Client: My target is a UspA domain-containing protein from Pseudomonadota: MYSRIGVPVDLAHTDTLEKAIESAAVLARAFAAPIELVAVTSPSPSEVARDPHAFGEKLAAYAAELSRRHGVRFTAHARVCDDPTVALDRTLFEAFHELGVDLLVVASHVPGVREYVFSSNAGWLASHTDLSVLVVR

My starting minibinder is: SLGGLEFEIFVPDKDGKPYYRFPSEALERYSIDEAVRRAVGDDDEEAREHVREIVRPLVEAFSQ

This is the structural model for those sequences.
Amino acid sequence: MYSRIGVPVDLAHTDTLEKAIESAAVLARAFAAPIELVAVTSPSPSEVARDPHAFGEKLAAYAAELSRRHGVRFTAHARVCDDPTVALDRTLFEAFHELGVDLLVVASHVPGVREYVFSSNAGWLASHTDLSVLVVR
Amino acid sequence: SLGGLEFEIFVPDKDGKPYYRFPSEALERYSIDEAVRRAVGDDDEEAREHVREIVRPLVEAFSQ
């Protein structure tokens, strides 16, 4: 039985996450498990937020709204990465590992995660032998 | 698809590799036991049971 669900979040495109979020909520209810949202930002201003603090507040607001909407616990975890173009996937998976996630639910288009799961660089997955992945199309 | 949902499940072997893939189409077409046999193969009942126990609750959660 799963104990903790992870969902990588692209805050710039939350409309594309709806099916994955709904799927995660169904599973969270079935397993009585919380959902850990992880989103990665850089120190530089972005279209989402001026700085990492503001980014984290937006992710927390998103988690709070999802918690109300779905009746399950969503918790926000913002991470800062100096160069997301090269370290996004590692940053995400390190966060999910730290949080004790055993089920990852991913929208099929979220950058870094799908490639990491299927790449020859699956060495990170080998260190997380209990991680199952649900890719929602 | 199960409840109209299109997805893929990836489950690690007991030793972390390989990963076994279960598209929703296969889980609609075959029983869980048959889908697991097709993905894992006939040679390792312990591996099939490990994977079955992971996949079954995921499929059942979407069938409710």
């Amino acid at each position: 039985m799963y104990s903790r669900i992870g969902v990588p979040v692209d805050l710039a495109h939350t409309d594309t996450l709806e099916k994955a979020i709904e799927s995660a909520a169904v599973l969270a209810r079935a397993f009585a498990a919380p959902i850990e949202l992880v989103a990665v930002t850089s120190p530089s201003p972005s279209e989402v937020a001026r700085d990492p603090h503001a980014f984290g507040e937006k992710l927390a607001a998103y988690a709070a709204e999802l918690s109300r909407r779905h009746g399950v616990r969503f918790t926000a975890h913002a991470r800062v990465c100096d160069d997301p173009t090269v370290a996004l996937d590692r940053t995400l998976f390190e966060a999910f590992h730290e949080l004790g996630v055993d089920l990852l639910v991913v929208a099929s288009h979220v950058p870094g995660v799908r490639e990491y799961v299927f790449s020859s660089n699956a060495g990170w997955l080998a260190s997380h032998t209990d991680l199952s992945v649900l890719v929602v199309r | 698809s199960l409840g109209g949902l299109e997805f893929e499940i990836f489950v690690p072997d007991k030793d972390g590799k390989p990963y076994y893939r279960f598209p929703s189409e296969a889980l609609e077409r075959y029983s869980i036991d048959e889908a697991v046999r097709r993905a894992v193969g006939d040679d390792d009942e312990e591996a099939r049971e490990h994977v079955r126990e992971i996949v079954r609750p995921l499929v059942e959660a979407f069938s409710q």

Consultant: Every structure and effect on binding discussed here is computed, not measured.

Client: Is F62W a predicted improvement over the starting design?

Consultant: No, it's a step backward. In the binder's third helix, Phe62 rests on the target's Ser23, Val26, Leu27 and Leu134. Tryptophan keeps only Ser23 and Leu27, so its larger ring probably fits less well. The start remains the parent, the design each mutant is built on and compared with.

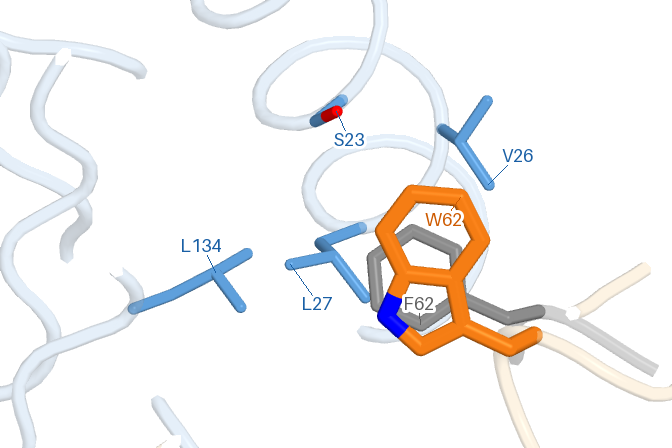
F62W beside target Ser23, Val26, Leu27 and Leu134, with the old side chain gray, the new one orange and the target blue. In every panel, a dashed line is a polar contact in that particular model; a bond that most other predictions lack is treated as absent in the text.

Client: Is L5S+E25F+A61L predicted to bind more tightly than the parent?

Consultant: No, about as tightly. Binder Leu61 gains packing on target Ala30, while Ser5 loosens the loop's hold on target Val136, and position 25 makes no lasting contact either way. Gains and losses may cancel.

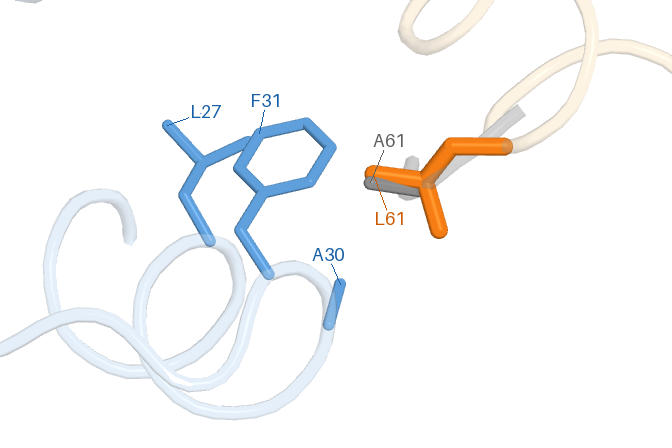
A61L with target Leu27, Ala30 and Phe31.

Client: How does predicted affinity change with L58W?

Consultant: It falls sharply. Leu58, in the binder's third helix, nestles among the target's Tyr2, Leu27, Phe31 and Leu103. Tryptophan hydrogen-bonds to Tyr2 and reaches Leu134 but loses Phe31, and binder Arg21 ends up near the like-charged target Arg137. The pocket seems better shaped for leucine.

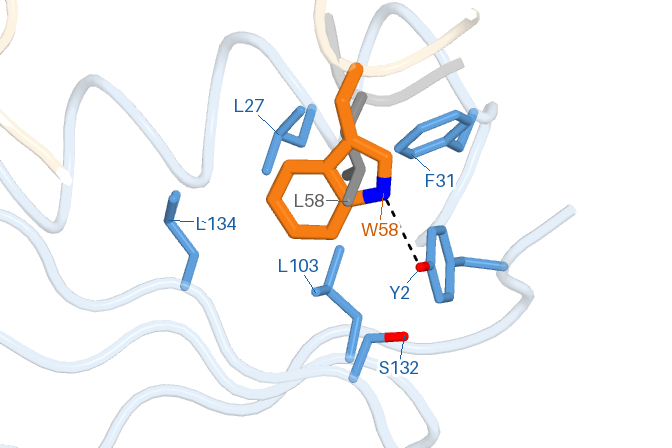
L58W among target Tyr2, Leu27, Phe31, Leu103 and Leu134.

Client: Would ordering E6I give me a better binder?

Consultant: No, an equivalent one is predicted. Either residue in this binder loop lies against target Arg137 and makes a backbone hydrogen bond with it, which needs no particular side chain.

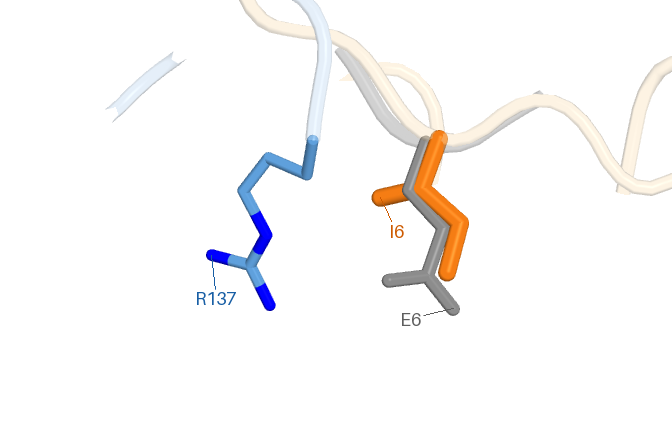
E6I next to target Arg137.

Client: Is F7P+F10V+P12Q expected to improve on the parent?

Consultant: No, it's a big step backward. The binder's first strand pairs with the target's strand at Val133 and Val135. This mutant shifts, losing Phe10's backbone bond to Val133 and its packing on target Phe118, along with Phe7's on Leu134 and Pro12's on Leu131. Proline often disrupts strands, but the edits aren't separated.

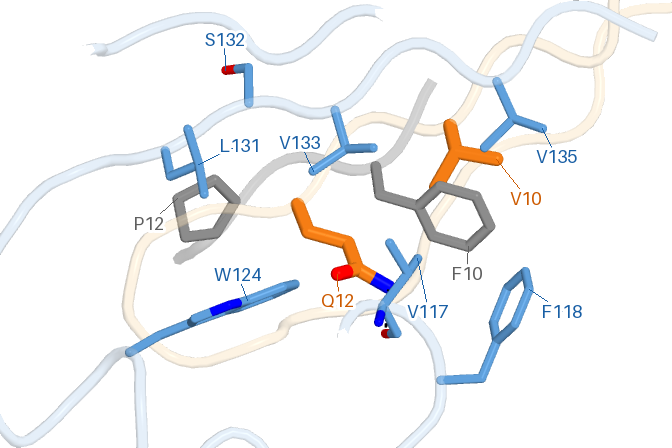
F10V and P12Q near target Phe118, Leu131, Val133 and Val135.

Client: Does E8M+G16S+L58Y bind more tightly in the predictions?

Consultant: No, less tightly. Binder Met8 swaps a salt bridge with target Arg114 for packing on Phe118, Val135 and Arg137, and Ser16 has no stable contact. As the binder shifts, its Tyr58 leaves target Tyr2, Phe31 and Leu103 for Ser23 and Val26, perhaps another sign that rings suit that pocket poorly.

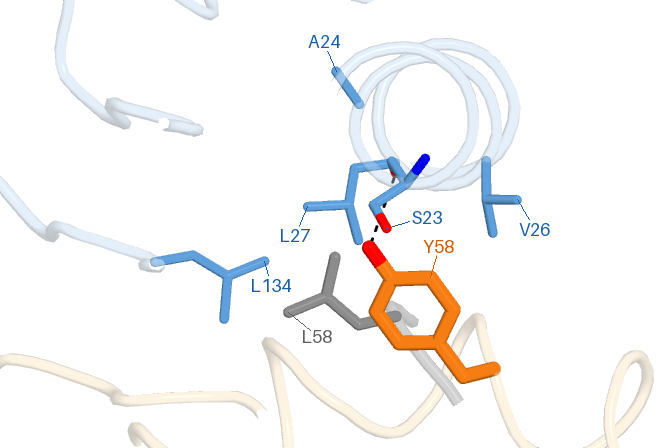
L58Y with target Ser23, Val26 and Leu27, the old binder overlaid on the new pose.

Client: What does F10I do to predicted affinity?

Consultant: It rises. Isoleucine, a good strand former, keeps the backbone bond to target Val133 and the packing on Phe118, though it gives up Val135. The gain may arise elsewhere: binder Arg21 now meets Phe118, and binder Ile54 and Pro57 meet target Met1. This mutant becomes the parent.

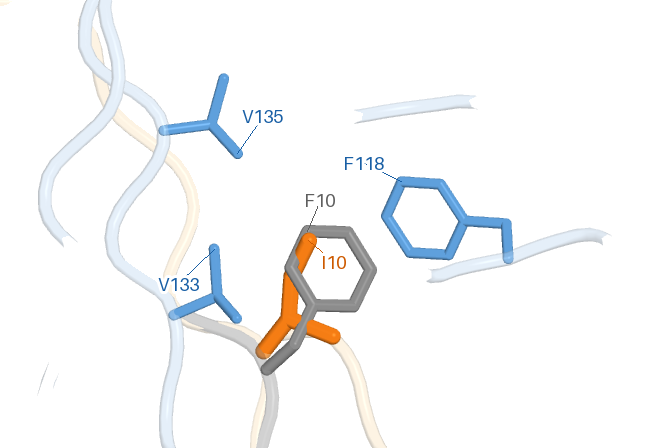
F10I beside target Phe118, Val133 and Val135.

Client: Should I expect a better binder from ordering F7Q+R21K+A61P?

Consultant: No, a far worse one is predicted, with no reliable binding arrangement to inspect. In the parent, Phe7 covers target Leu134 and Arg21 leans on target Phe118. A polar residue at 7 or a helix-breaking proline at 61 could be responsible, but that is conjecture.

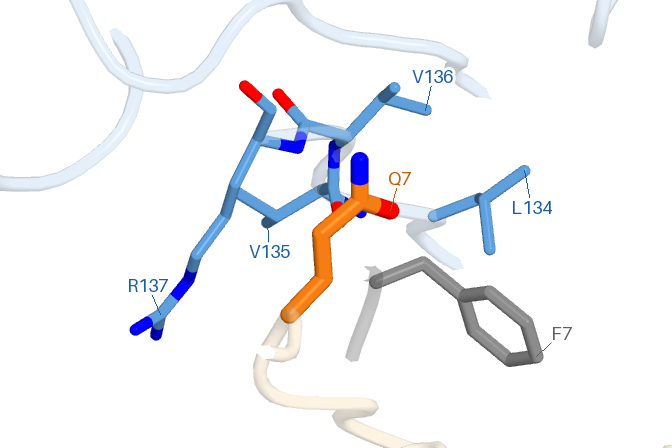
F7Q near target Leu134, Val135, Val136 and Arg137, with the mutant overlaid on the parent's pose.

Client: Is R21A+P57E+L58T a predicted improvement?

Consultant: No, it's a step backward. Binder Thr58 hydrogen-bonds to target Tyr2 but no longer reaches Leu27, Phe31 or Leu103. Binder Glu57 also loses Phe31, and Ala21 only grazes target Phe118. Together they probably leave too much hydrophobic surface uncovered.

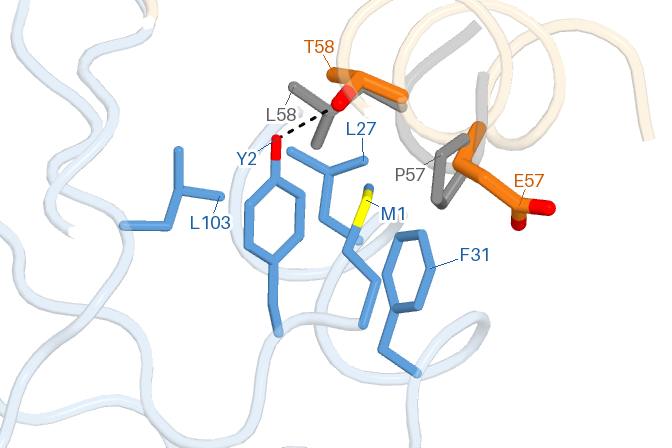
L58T and P57E with target Met1, Tyr2, Leu27, Phe31 and Leu103.

Client: Is E8W modelled to bind more tightly?

Consultant: No, less tightly. In this parent, Glu8 on the first strand forms a salt bridge with target Arg137. Tryptophan keeps the backbone bond to target Val135 but merely rests against the arginine. A bulky, uncharged group seems a poorer match for this positive neighborhood.

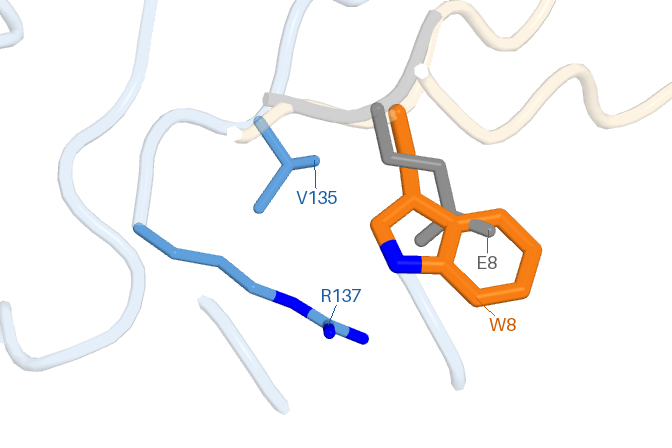
E8W beside target Val135 and Arg137.

Client: How does predicted affinity respond to E53K?

Consultant: It holds steady. Either residue in the binder's third helix only brushes target Met1, so in this pose the charge reversal probably has little to act on.

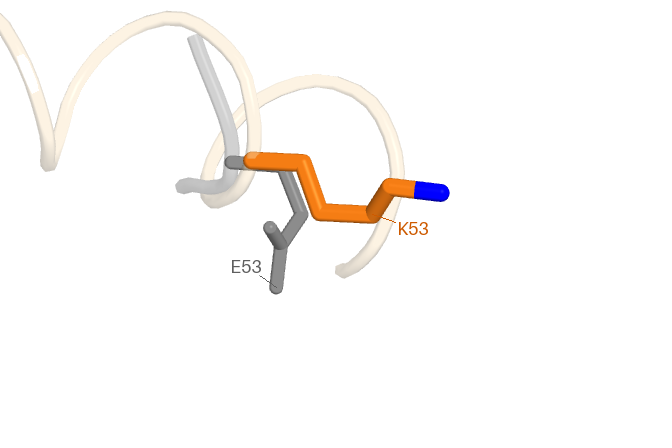
E53K, with no target residue near enough to draw.

Client: Would ordering I10F+P23R+Q64N get me a better binder?

Consultant: Yes, a better one is predicted, and it becomes the parent. The restored Phe10 regains target Val135, while binder Arg23, in the second strand, and Asn64, at the tip, make no lasting contact. The binder settles differently: its Gly4 backbone bonds to target Lys19, His50 meets target Tyr2, and Glu53 meets target Phe31. Ile54 now fills the hydrophobic pocket, and Leu58 moves along to target Ser23 and Val26. The contacts don't explain what causes the shift.

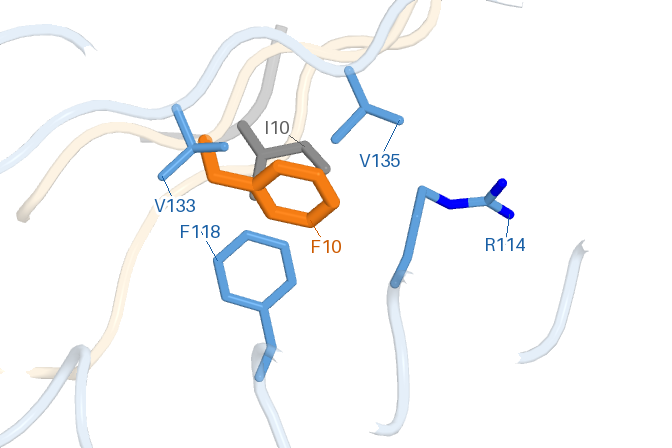
I10F with target Arg114, Phe118, Val133 and Val135.

Client: Is E6D+F10Y+R23S a predicted improvement on that parent?

Consultant: No, it's a large step backward. Binder Asp6 adds a salt bridge to target Arg137, Tyr10 keeps phenylalanine's contacts, and position 23 stays clear of the target. Yet the pose changes, and binder Gly4 and Leu5 lose target Lys19 while His50 loses target Tyr2. Arg23 may have supported the parent's pose indirectly, though it isn't changed alone.

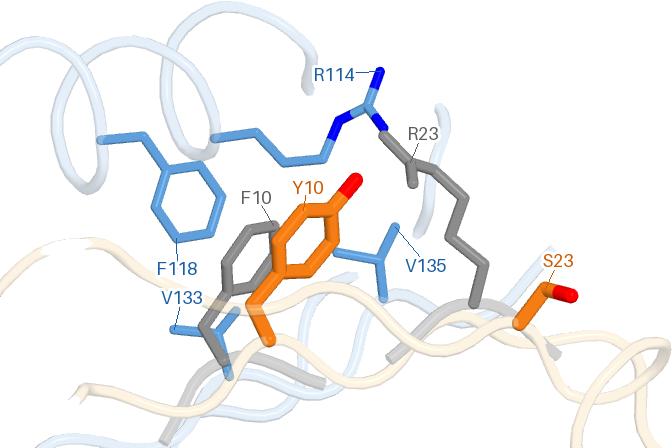
F10Y and R23S, with target Arg114, Phe118, Val133 and Val135.

Client: Is F10Y+E53Q+A61W expected to bind more tightly?

Consultant: No, about as tightly. Binder Tyr10 again preserves the strand's contacts, which suggests its hydroxyl is tolerated. Binder Gln53 keeps target Phe31 but loses Tyr2 and the bond to Met1's backbone. Trp61 may compensate by packing against and hydrogen-bonding to target Glu22.

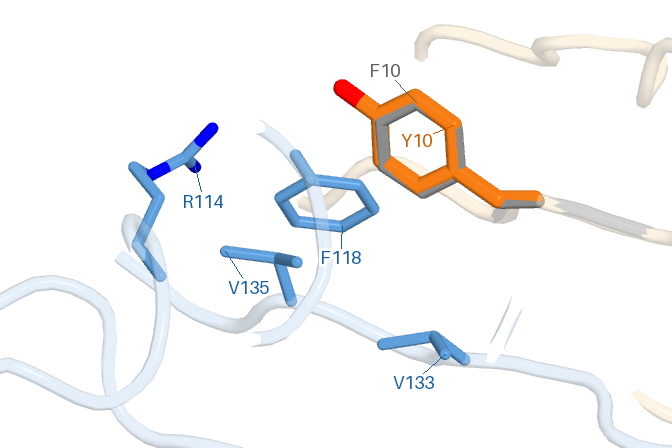
F10Y near target Arg114, Phe118, Val133 and Val135.

Client: Which way does predicted affinity go with E8F+I9L+H50W?

Consultant: It falls. Each edit adds packing: binder Phe8 on target Arg137, Leu9 on Leu134 and Trp50 on Met1. However, binder Leu5 loses target Lys19 and Ile54 loses Leu134. The contacts don't clearly explain the drop, though a ring at position 8 echoes E8W.

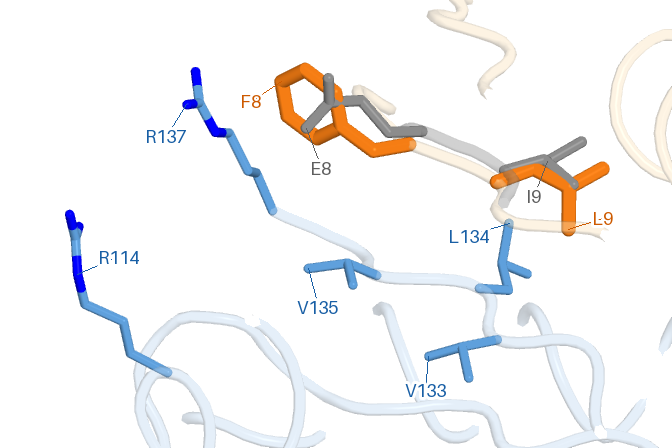
E8F and I9L with target Arg114, Leu134, Val135 and Arg137.

Client: Would E6Q+F10V+E53D be a better binder to order?

Consultant: No, it's predicted to be worse. Binder Gln6 and Val10 keep their backbone bonds but lose packing on target Arg137 and Val135, respectively. The shorter Asp53 hardly reaches target Met1 and loses Tyr2 and Phe31, plausibly a real cost now that this position is engaged.

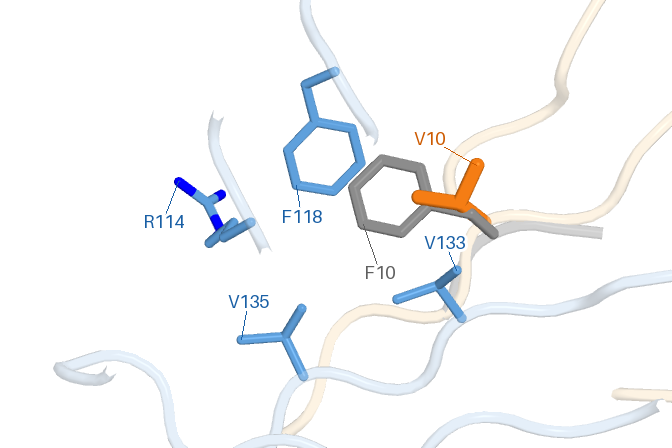
F10V beside target Arg114, Phe118, Val133 and Val135.

Client: Is F10W+P12M+I54L a predicted improvement?

Consultant: No, it's a step backward. Binder Trp10 keeps target Phe118 but loses Val135, and Met12 gives up proline's contact with the target loop at Thr129 and Asp130. Binder Leu54 stays in the pocket, trading Leu134 for Phe31. Any of these could contribute.

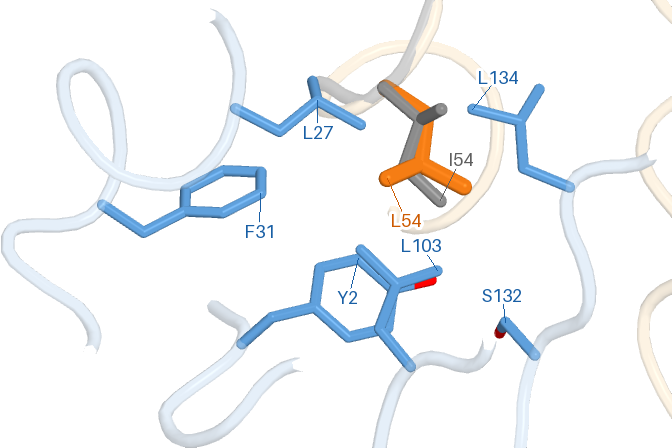
I54L among target Tyr2, Leu27, Phe31, Leu103 and Leu134.

Client: Which design comes out best overall?

Consultant: The I10F+P23R+Q64N mutant: SLGGLEFEIFVPDKDGKPYYRFRSEALERYSIDEAVRRAVGDDDEEAREHVREIVRPLVEAFSN

It is predicted to bind far better than the start, with a confidently modelled interface. Since position 10 is back to phenylalanine, only P23R and Q64N distinguish it. Neither makes steady target contact, so their joint effect is presumably indirect.

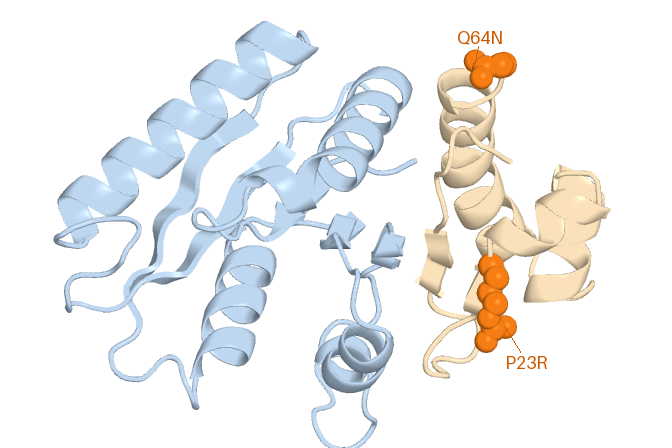
The final complex, with the target pale blue, the binder pale orange and side chains that differ from the start as orange spheres.

Client: So what does this target want from a binder?

Consultant: The predictions favor a paired strand and a hydrophobic helix face. Binder positions 6, 8 and 10 make backbone bonds to target Arg137, Val135 and Val133. Keep Phe7 over target Leu134, glutamate at 8, and phenylalanine or isoleucine at 10 against target Phe118. Binder Pro12 and Tyr19 cover the nearby target Thr129, Asp130 and Leu125.

On the helix, they favor medium-sized aliphatic residues, Ile54 and Leu58, over the target patch around Tyr2, Leu27, Leu103 and Leu134. Binder Glu53 reaches target Met1, Tyr2 and Phe31, and Phe62 lies on target Glu22 and Ser23. Retain binder Arg23 and Asn64 together.

Avoid tryptophan at 8, 58 and 62, each predicted to weaken binding on its own. With less certainty, since they come in combinations, avoid new prolines in the strand or helix, polar residues at 7 or 58, and valine at 10. An added hydrogen bond or salt bridge is no assurance of better predicted binding when the surrounding fit changes.